The target is an aspartyl protease from Cyanobacteriota.

Target sequence: MQGSLGENNELLFEIRLVTTDGIDFTIDAMLDTGFSGWLTLDIQDLDGLDVQYIGTQNMQLATGEEVEFNLYTGSIYFDRQEVNIIIHAALGIPQVLLGRQLLINRRLVVDISSSILTLGETTES

Starting nanobody, numbered sequentially along the chain: QVQLQESGGGLVQAGGSLRLSCTASGRTDSILGMGWFRQAPGKEREFVATVDADDGDTDYADSVKGRFTISRDNAKNTVYLQMNSLKPEDTAVYYCAALAPDPNNPNNVIIYWGQGTQVTVSS

Predicted complex (target, then binder):
Amino acid sequence: MQGSLGENNELLFEIRLVTTDGIDFTIDAMLDTGFSGWLTLDIQDLDGLDVQYIGTQNMQLATGEEVEFNLYTGSIYFDRQEVNIIIHAALGIPQVLLGRQLLINRRLVVDISSSILTLGETTES
Amino acid sequence: QVQLQESGGGLVQAGGSLRLSCTASGRTDSILGMGWFRQAPGKEREFVATVDADDGDTDYADSVKGRFTISRDNAKNTVYLQMNSLKPEDTAVYYCAALAPDPNNPNNVIIYWGQGTQVTVSS
């Protein structure tokens, strides 16, 4: 899949969010290799999504601050595949984050000088 | 491929107590969390309680806070739901659930469900 670089060289990949009425909702997610999960959203962005609340998780930010995330299961389309994921949601999340769970068995290629951002399947296993 | 076996349901008078248990087998080392959901007749399945597999953090639906307690044993393959001060509104089929990554596609997560155990609270 092809990604894009944001204005500050953010690593952006397009995802489609599955809603309760079946109308897809396409957004850009910023890759954060420091995030061990699938996806982070602002809790207000969950409205209309087809998700199931499954509890909370405390996560420590790089500042040492602990933040409590609400956890949901839901489906997205990522690289033309529907996957069921865990969504981390809290108030005040300024950017949708894409985490390392979506990189498993994938090859990430980043070349800022050539504006190349791709996520492919591994050719060697 | 996680299998869940619930037990402990039954009939109880209002104000009484029951303890549900759920034992996981199979690929239990991949479990991210376990919990309880319930479904009353004519209603959608609703969240009751969960416990995180890593840090043991717990969470509860508002309707059961202070009355229900989820816990794990030291074996980490069994969770319990202690239900105290039961009300007729707690009558439902209670399902154990476990979350784990799909072994065939680790980008995907699977929710495994138990068979359900009936809890009936009579007035």

Every structure and outcome that follows is a computed prediction, and none has been checked in the laboratory.

## Mutant 1: T50→F and D59→Y

We begin with two mutations in the nanobody's CDR2, T50→F and D59→Y, and computed binding goes down sharply. In the starting design, our first baseline, T50 hydrogen-bonds to the backbone of target I54, and D59 to target Y53. The mutant has no reliable modelled pose. Two aromatic rings may crowd this target strand, though we cannot separate their effects.

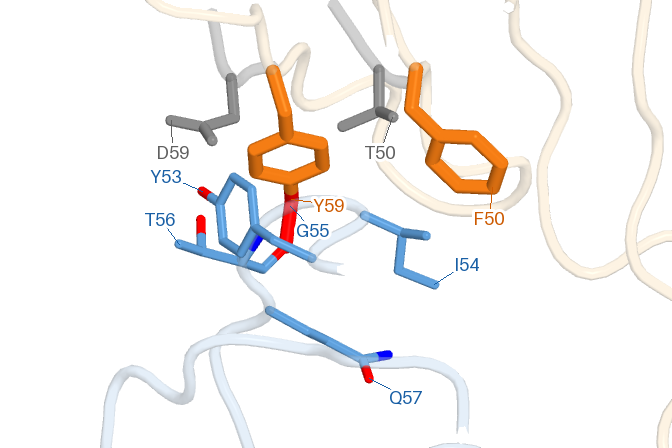
T50→F and D59→Y beside target Y53, I54 and G55, with old side chains in gray, new ones in orange and target residues in blue. Dashes in these pictures mark polar contacts in a single prediction; the text counts only contacts that most of the models share.

## Mutant 2: N107→A

In CDR3, N107→A is predicted to weaken binding greatly. The asparagine hydrogen-bonds to the backbone of target Q101 and I104 and rests against L102, while its own backbone bonds to target W38. With alanine, the nanobody shifts, bonding to target S75 instead and losing contacts elsewhere. The amide probably anchors the whole arrangement.

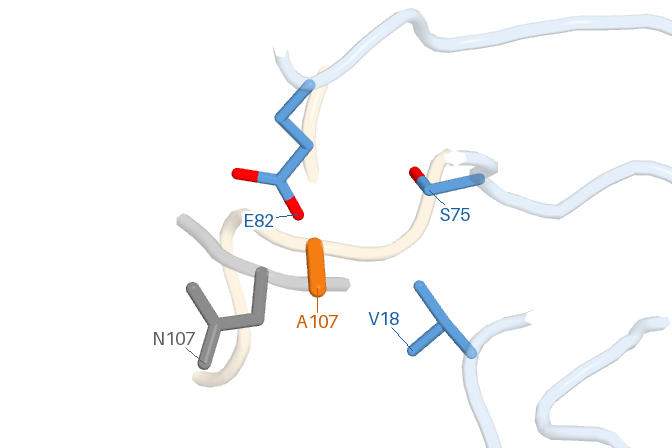
N107→A with target V18, S75 and E82, the old binder laid onto the new pose.

## Mutant 3: L99→I

Staying in CDR3, L99→I comes out ahead in the prediction. Leucine touches target I54 and T73, whereas isoleucine touches I54 and I86. The side chains are equal in size, so branching closer to the backbone may simply fit these hydrophobic strand residues better. This mutant becomes the baseline.

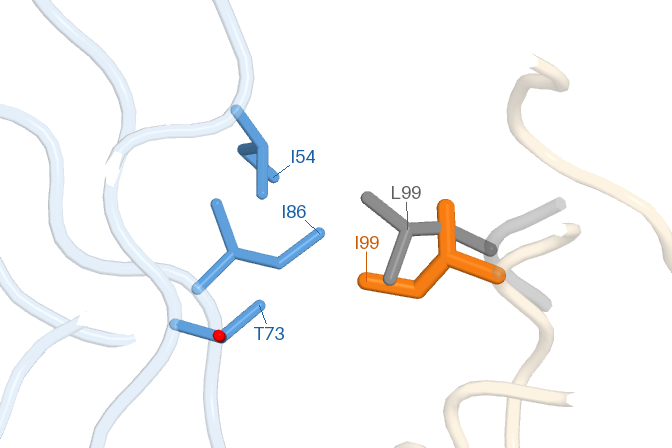
L99→I among target I54, T73 and I86.

## Mutant 4: V109→Q

For V109→Q, also in CDR3, the predicted effect is strongly negative. Valine pairs backbone to backbone with target N84 and lies against N84, I85 and I86. The glutamine mutant cannot be placed with confidence. A plausible reading is that a long, polar side chain suits this largely hydrophobic spot poorly.

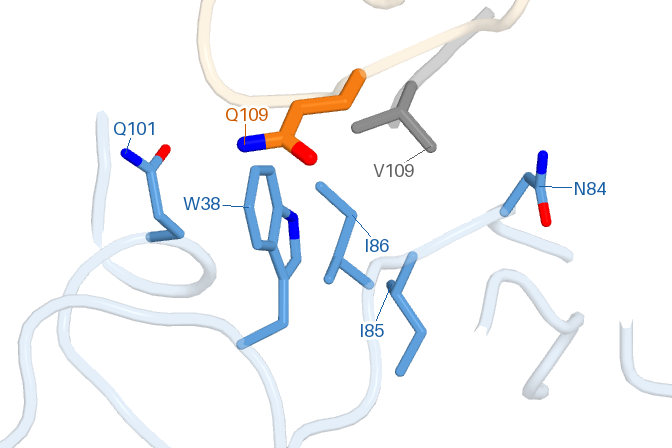
V109→Q laid onto the earlier pose, near target W38, N84, I85 and I86.

## Mutant 5: I111→K

Further along CDR3, I111→K comes out far behind. Isoleucine leans on target T73, and lysine keeps that contact while adding hydrogen bonds to Q52 and T73. But binder F47 loses target G55, and binder V109 loses a bond to N84. Perhaps the new bonds cannot repay the cost of partly burying a charge.

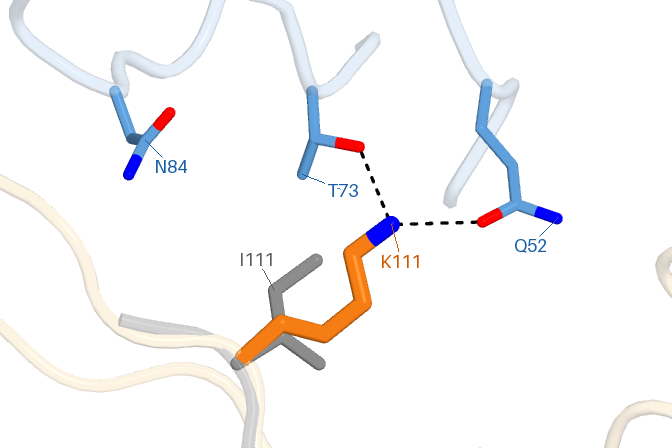
I111→K beside target Q52, T73 and N84.

## Mutant 6: I99→V

Back at binder position 99, I99→V sends computed binding steeply down. Isoleucine spans target I54 and I86, and with valine no dependable pose emerges. Valine has the same branching but one carbon fewer, which suggests that reach matters as well as shape. We keep isoleucine.

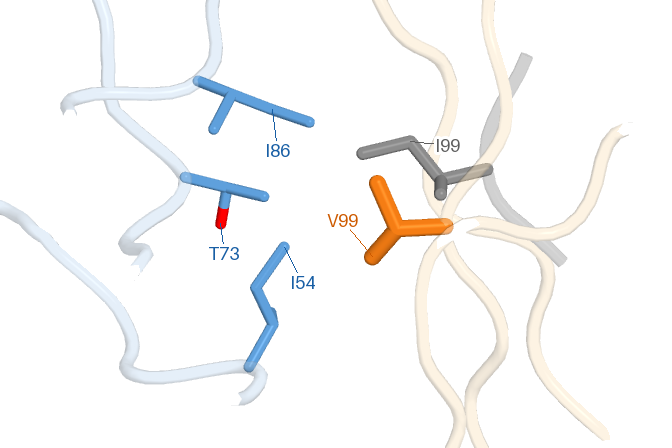
I99→V with target I54, T73 and I86.

## Mutant 7: L32→S

Now to CDR1, where L32→S is predicted to weaken binding severely. Leucine lies against W38 in a target loop, while serine finds no lasting partner. Binder N107 also loses a hydrogen bond to target R106. A small polar side chain is presumably a poor companion for tryptophan's broad ring.

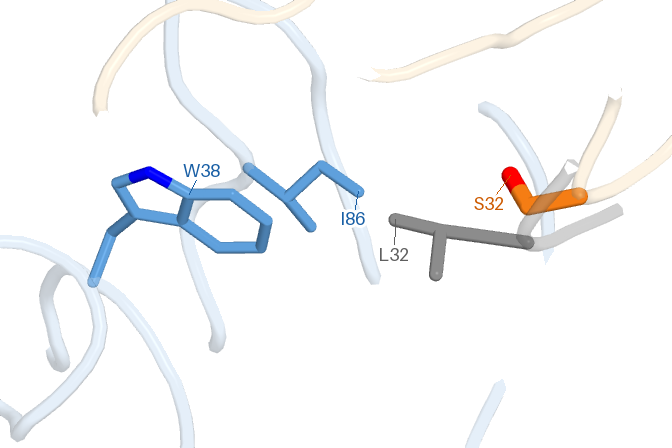
L32→S near target W38 and I86.

## Mutant 8: G33→Y

Next door, G33→Y is predicted to strengthen binding. Glycine has no side chain and makes no stable contact, but tyrosine reaches target L71 and I86. Binder T50 gains some packing, while F47 and V109 give some up. The ring seems to fill unused space over a hydrophobic surface, and Y33 joins I99 in the baseline.

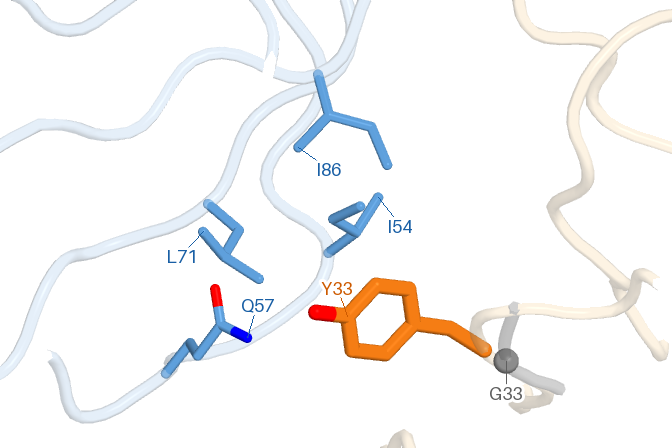
G33→Y among target I54, Q57, L71 and I86.

## Mutant 9: D59→I

In CDR2, D59→I leaves computed binding about where it was. Aspartate hydrogen-bonds to target Y53 and the T56 backbone and touches G55. Isoleucine keeps only the G55 contact. Those polar bonds apparently bring little net benefit, perhaps because water competes for them. The baseline retains D59.

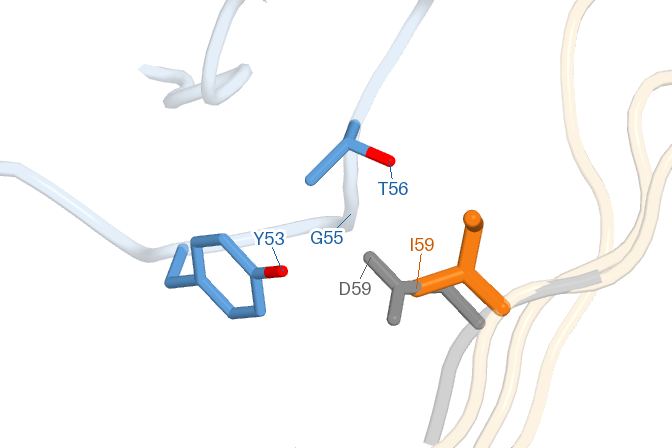
D59→I beside target Y53, G55 and T56.

## Mutant 10: I99→A

With I99→A, the predicted effect is negative. Isoleucine's contact with target I54 disappears, as does the bond from binder T50 to that residue's backbone. Again, a shorter side chain seems unable to reach. The penalty is milder than for valine, but the baseline now contains Y33, so the comparison is not direct.

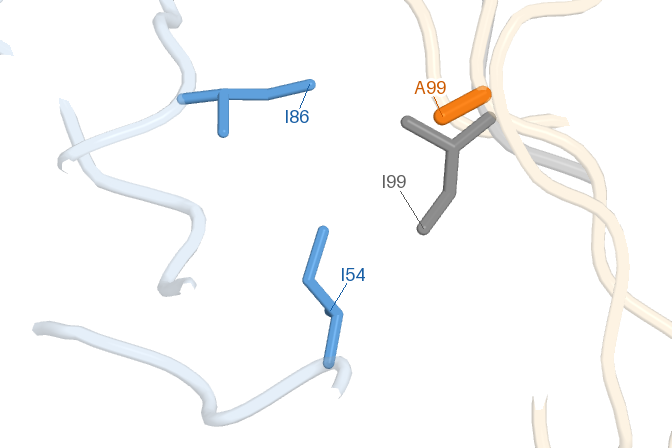
I99→A near target I54 and I86.

## Mutant 11: T50→F and D59→A

The CDR2 pair T50→F and D59→A comes out behind in the prediction. The new residues still touch target I54 and G55, respectively, but neither hydrogen-bonds to the strand. Since position 59 tolerates losing its bonds with isoleucine, suspicion falls on F50, although no mutant tests it alone.

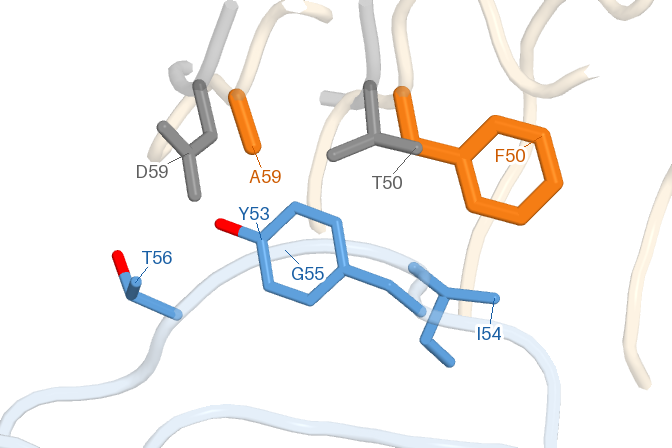
T50→F and D59→A along target Y53, I54, G55 and T56.

## Mutant 12: N108→S

N108→S, in CDR3, makes essentially no difference to predicted binding. Serine preserves asparagine's hydrogen bond to the backbone of target N84 and adds contact with V83, so either polar residue seems to serve. Elsewhere, binder V109 gains packing against N84, while binder L32 slips off target W38, perhaps an even trade. We stay with N108.

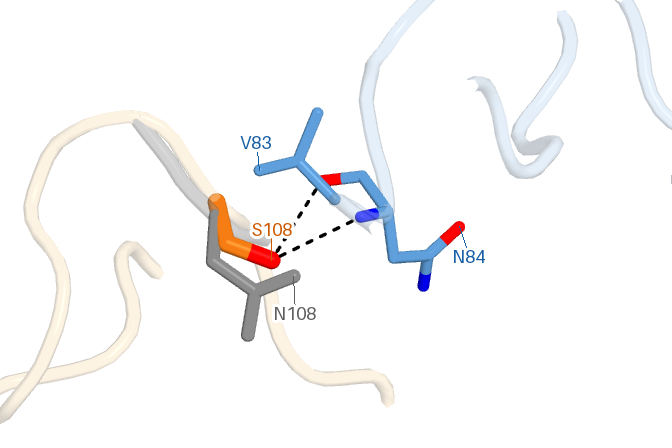
N108→S beside target V83 and N84.

## Mutant 13: Y33→W and I111→Y

Take Y33→W in CDR1 together with I111→Y in CDR3, and computed binding goes up. Where Y33 touched target L71 and I86, tryptophan settles against I54 and hydrogen-bonds to its backbone, contacts that binder T50 now gives up. Y111 maintains the packing against target T73 and adds a hydrogen bond to it.

Both rings combine a broad surface with an uncharged polar group, which may suit these strands. We cannot say which deserves the credit, and both enter the baseline.

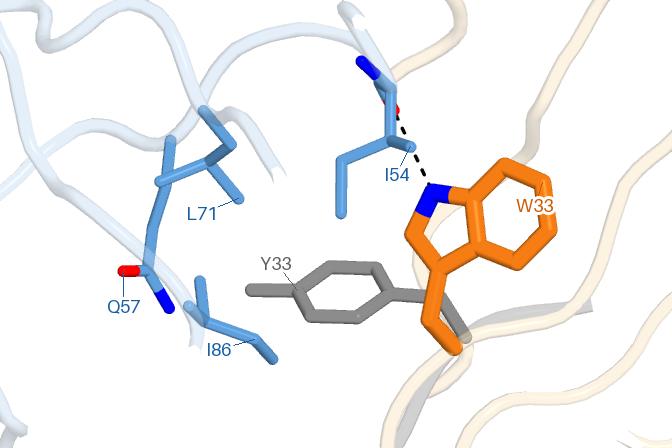
Y33→W among target I54, Q57, L71 and I86.

## Mutant 14: N107→G

Returning to CDR3, N107→G falls far behind in the prediction. Asparagine engages target W38, Q101, L102, I104 and R106, and with glycine there is no trustworthy pose. Glycine may loosen the loop, but alanine also fares badly, so the missing amide is the simpler explanation.

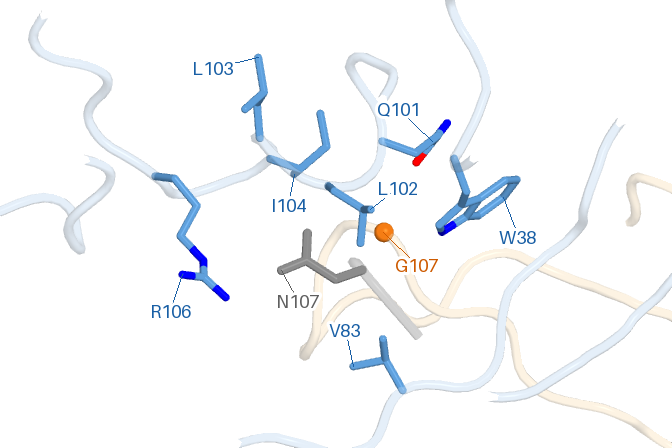
N107→G laid onto the earlier pose, with target W38, Q101, L102, I104 and R106.

## Mutant 15: L32→I

The predicted effect of L32→I in CDR1 is neutral. Isoleucine holds on to target W38 and also reaches I86, without a clear gain. Set beside the serine result, this suggests that hydrophobic bulk matters here more than exact branching. L32 stays.

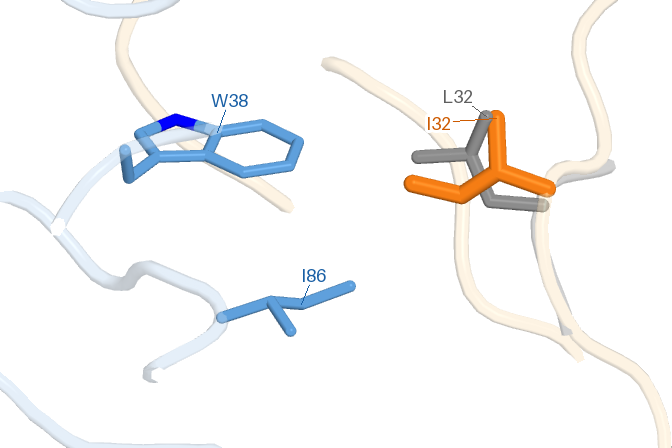
L32→I against target W38 and I86.

## Mutant 16: D59→P and N105→H

Combining D59→P in CDR2 with N105→H in CDR3 is predicted to weaken binding drastically. In the baseline, D59 contacts target G55 and hydrogen-bonds to T56, while N105 only grazes target Q81 and V83. The mutant yields no convincing pose. Proline might distort the nanobody's backbone in a way isoleucine does not, but the histidine could also be responsible.

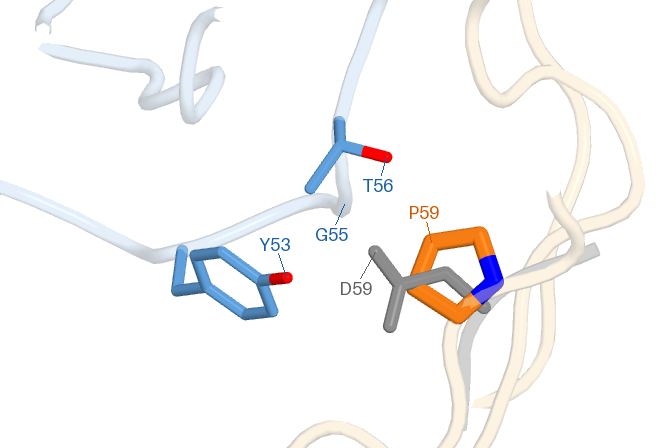
D59→P laid onto the earlier pose, beside target Y53, G55 and T56.

## Mutant 17: V109→A and Y111→F

Two CDR3 mutations, V109→A and Y111→F, come out level with the baseline in the prediction. Alanine loses target I85 but keeps W38 and the backbone pairing with N84. Phenylalanine still rests on target T73, without the hydrogen bond. Valine's extra bulk and tyrosine's hydroxyl both look dispensable, though rearranged contacts elsewhere may compensate. Neither mutation is carried forward.

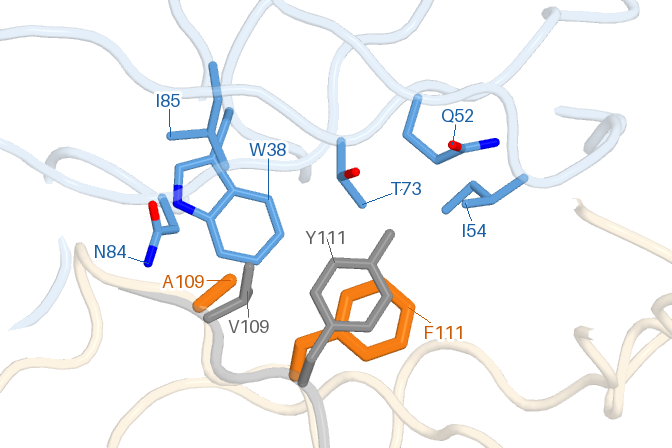
V109→A and Y111→F with target W38, T73, N84 and I85.

## Mutant 18: V109→I

With V109→I, computed binding holds steady. Isoleucine preserves valine's contacts with target W38, N84 and I85, including the backbone pairing, and extends to T73. The added contact brings no evident benefit, suggesting some latitude in size among nonpolar residues here. Valine remains.

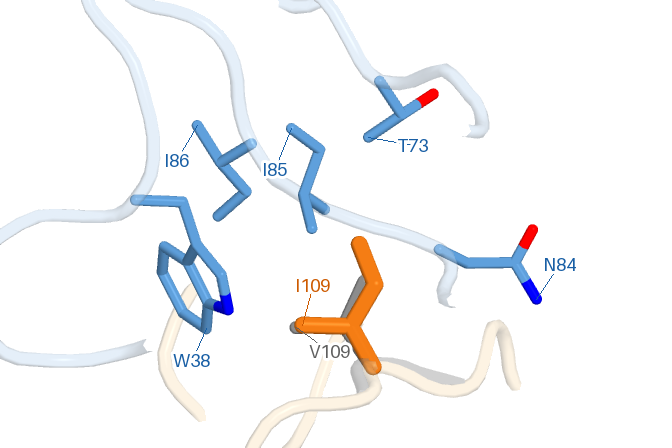
V109→I among target W38, T73, N84, I85 and I86.

## What the predictions favor

The best design overall is mutant 13, which differs from the start by G33→W, L99→I and I111→Y. It comes out far ahead of the starting nanobody in the prediction, with a confidently modelled interface.

Final sequence: QVQLQESGGGLVQAGGSLRLSCTASGRTDSILWMGWFRQAPGKEREFVATVDADDGDTDYADSVKGRFTISRDNAKNTVYLQMNSLKPEDTAVYYCAAIAPDPNNPNNVIYYWGQGTQVTVSS

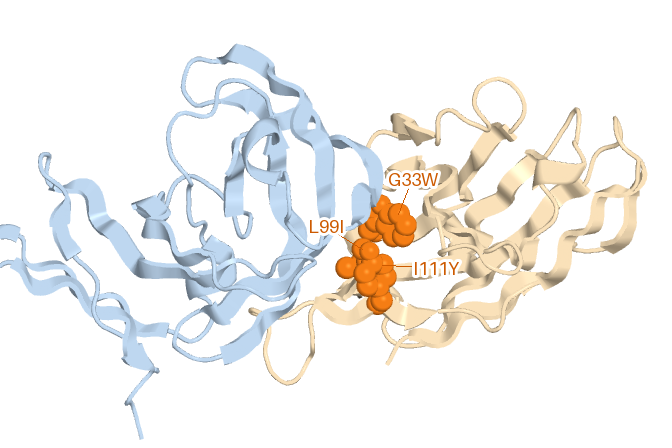
The whole final complex, with the target in pale blue, the binder in pale orange and the side chains that differ from the start as orange spheres.

So what does this target want from a binder? The predictions favor asparagine at binder position 107, bonded to the target backbone at Q101 and I104. Around target I54, they favor isoleucine at binder position 99 and a large aromatic residue at 33. Tyrosine helps there on its own, and tryptophan does better in combination with Y111. Target W38 calls for leucine or isoleucine at binder position 32, and target T73 for an uncharged, bulky residue at 111. The nanobody's framework adds F37 and F47, which cover target Q52 to I54.

Along the target's N84 strand, the predictions allow more freedom: asparagine or serine at binder position 108, and a nonpolar residue at 109 that preserves the backbone pairing. Binder position 59 accepts either aspartate or isoleucine.

They argue against shrinking binder residues 99 or 107, and against serine at 32, glutamine at 109 or lysine at 111. Phenylalanine at 50, proline or tyrosine at 59 and histidine at 105 are suspect, though tested only in pairs. Above all, they favor keeping the asparagine anchor and covering the target's hydrophobic patches over simply adding hydrogen bonds.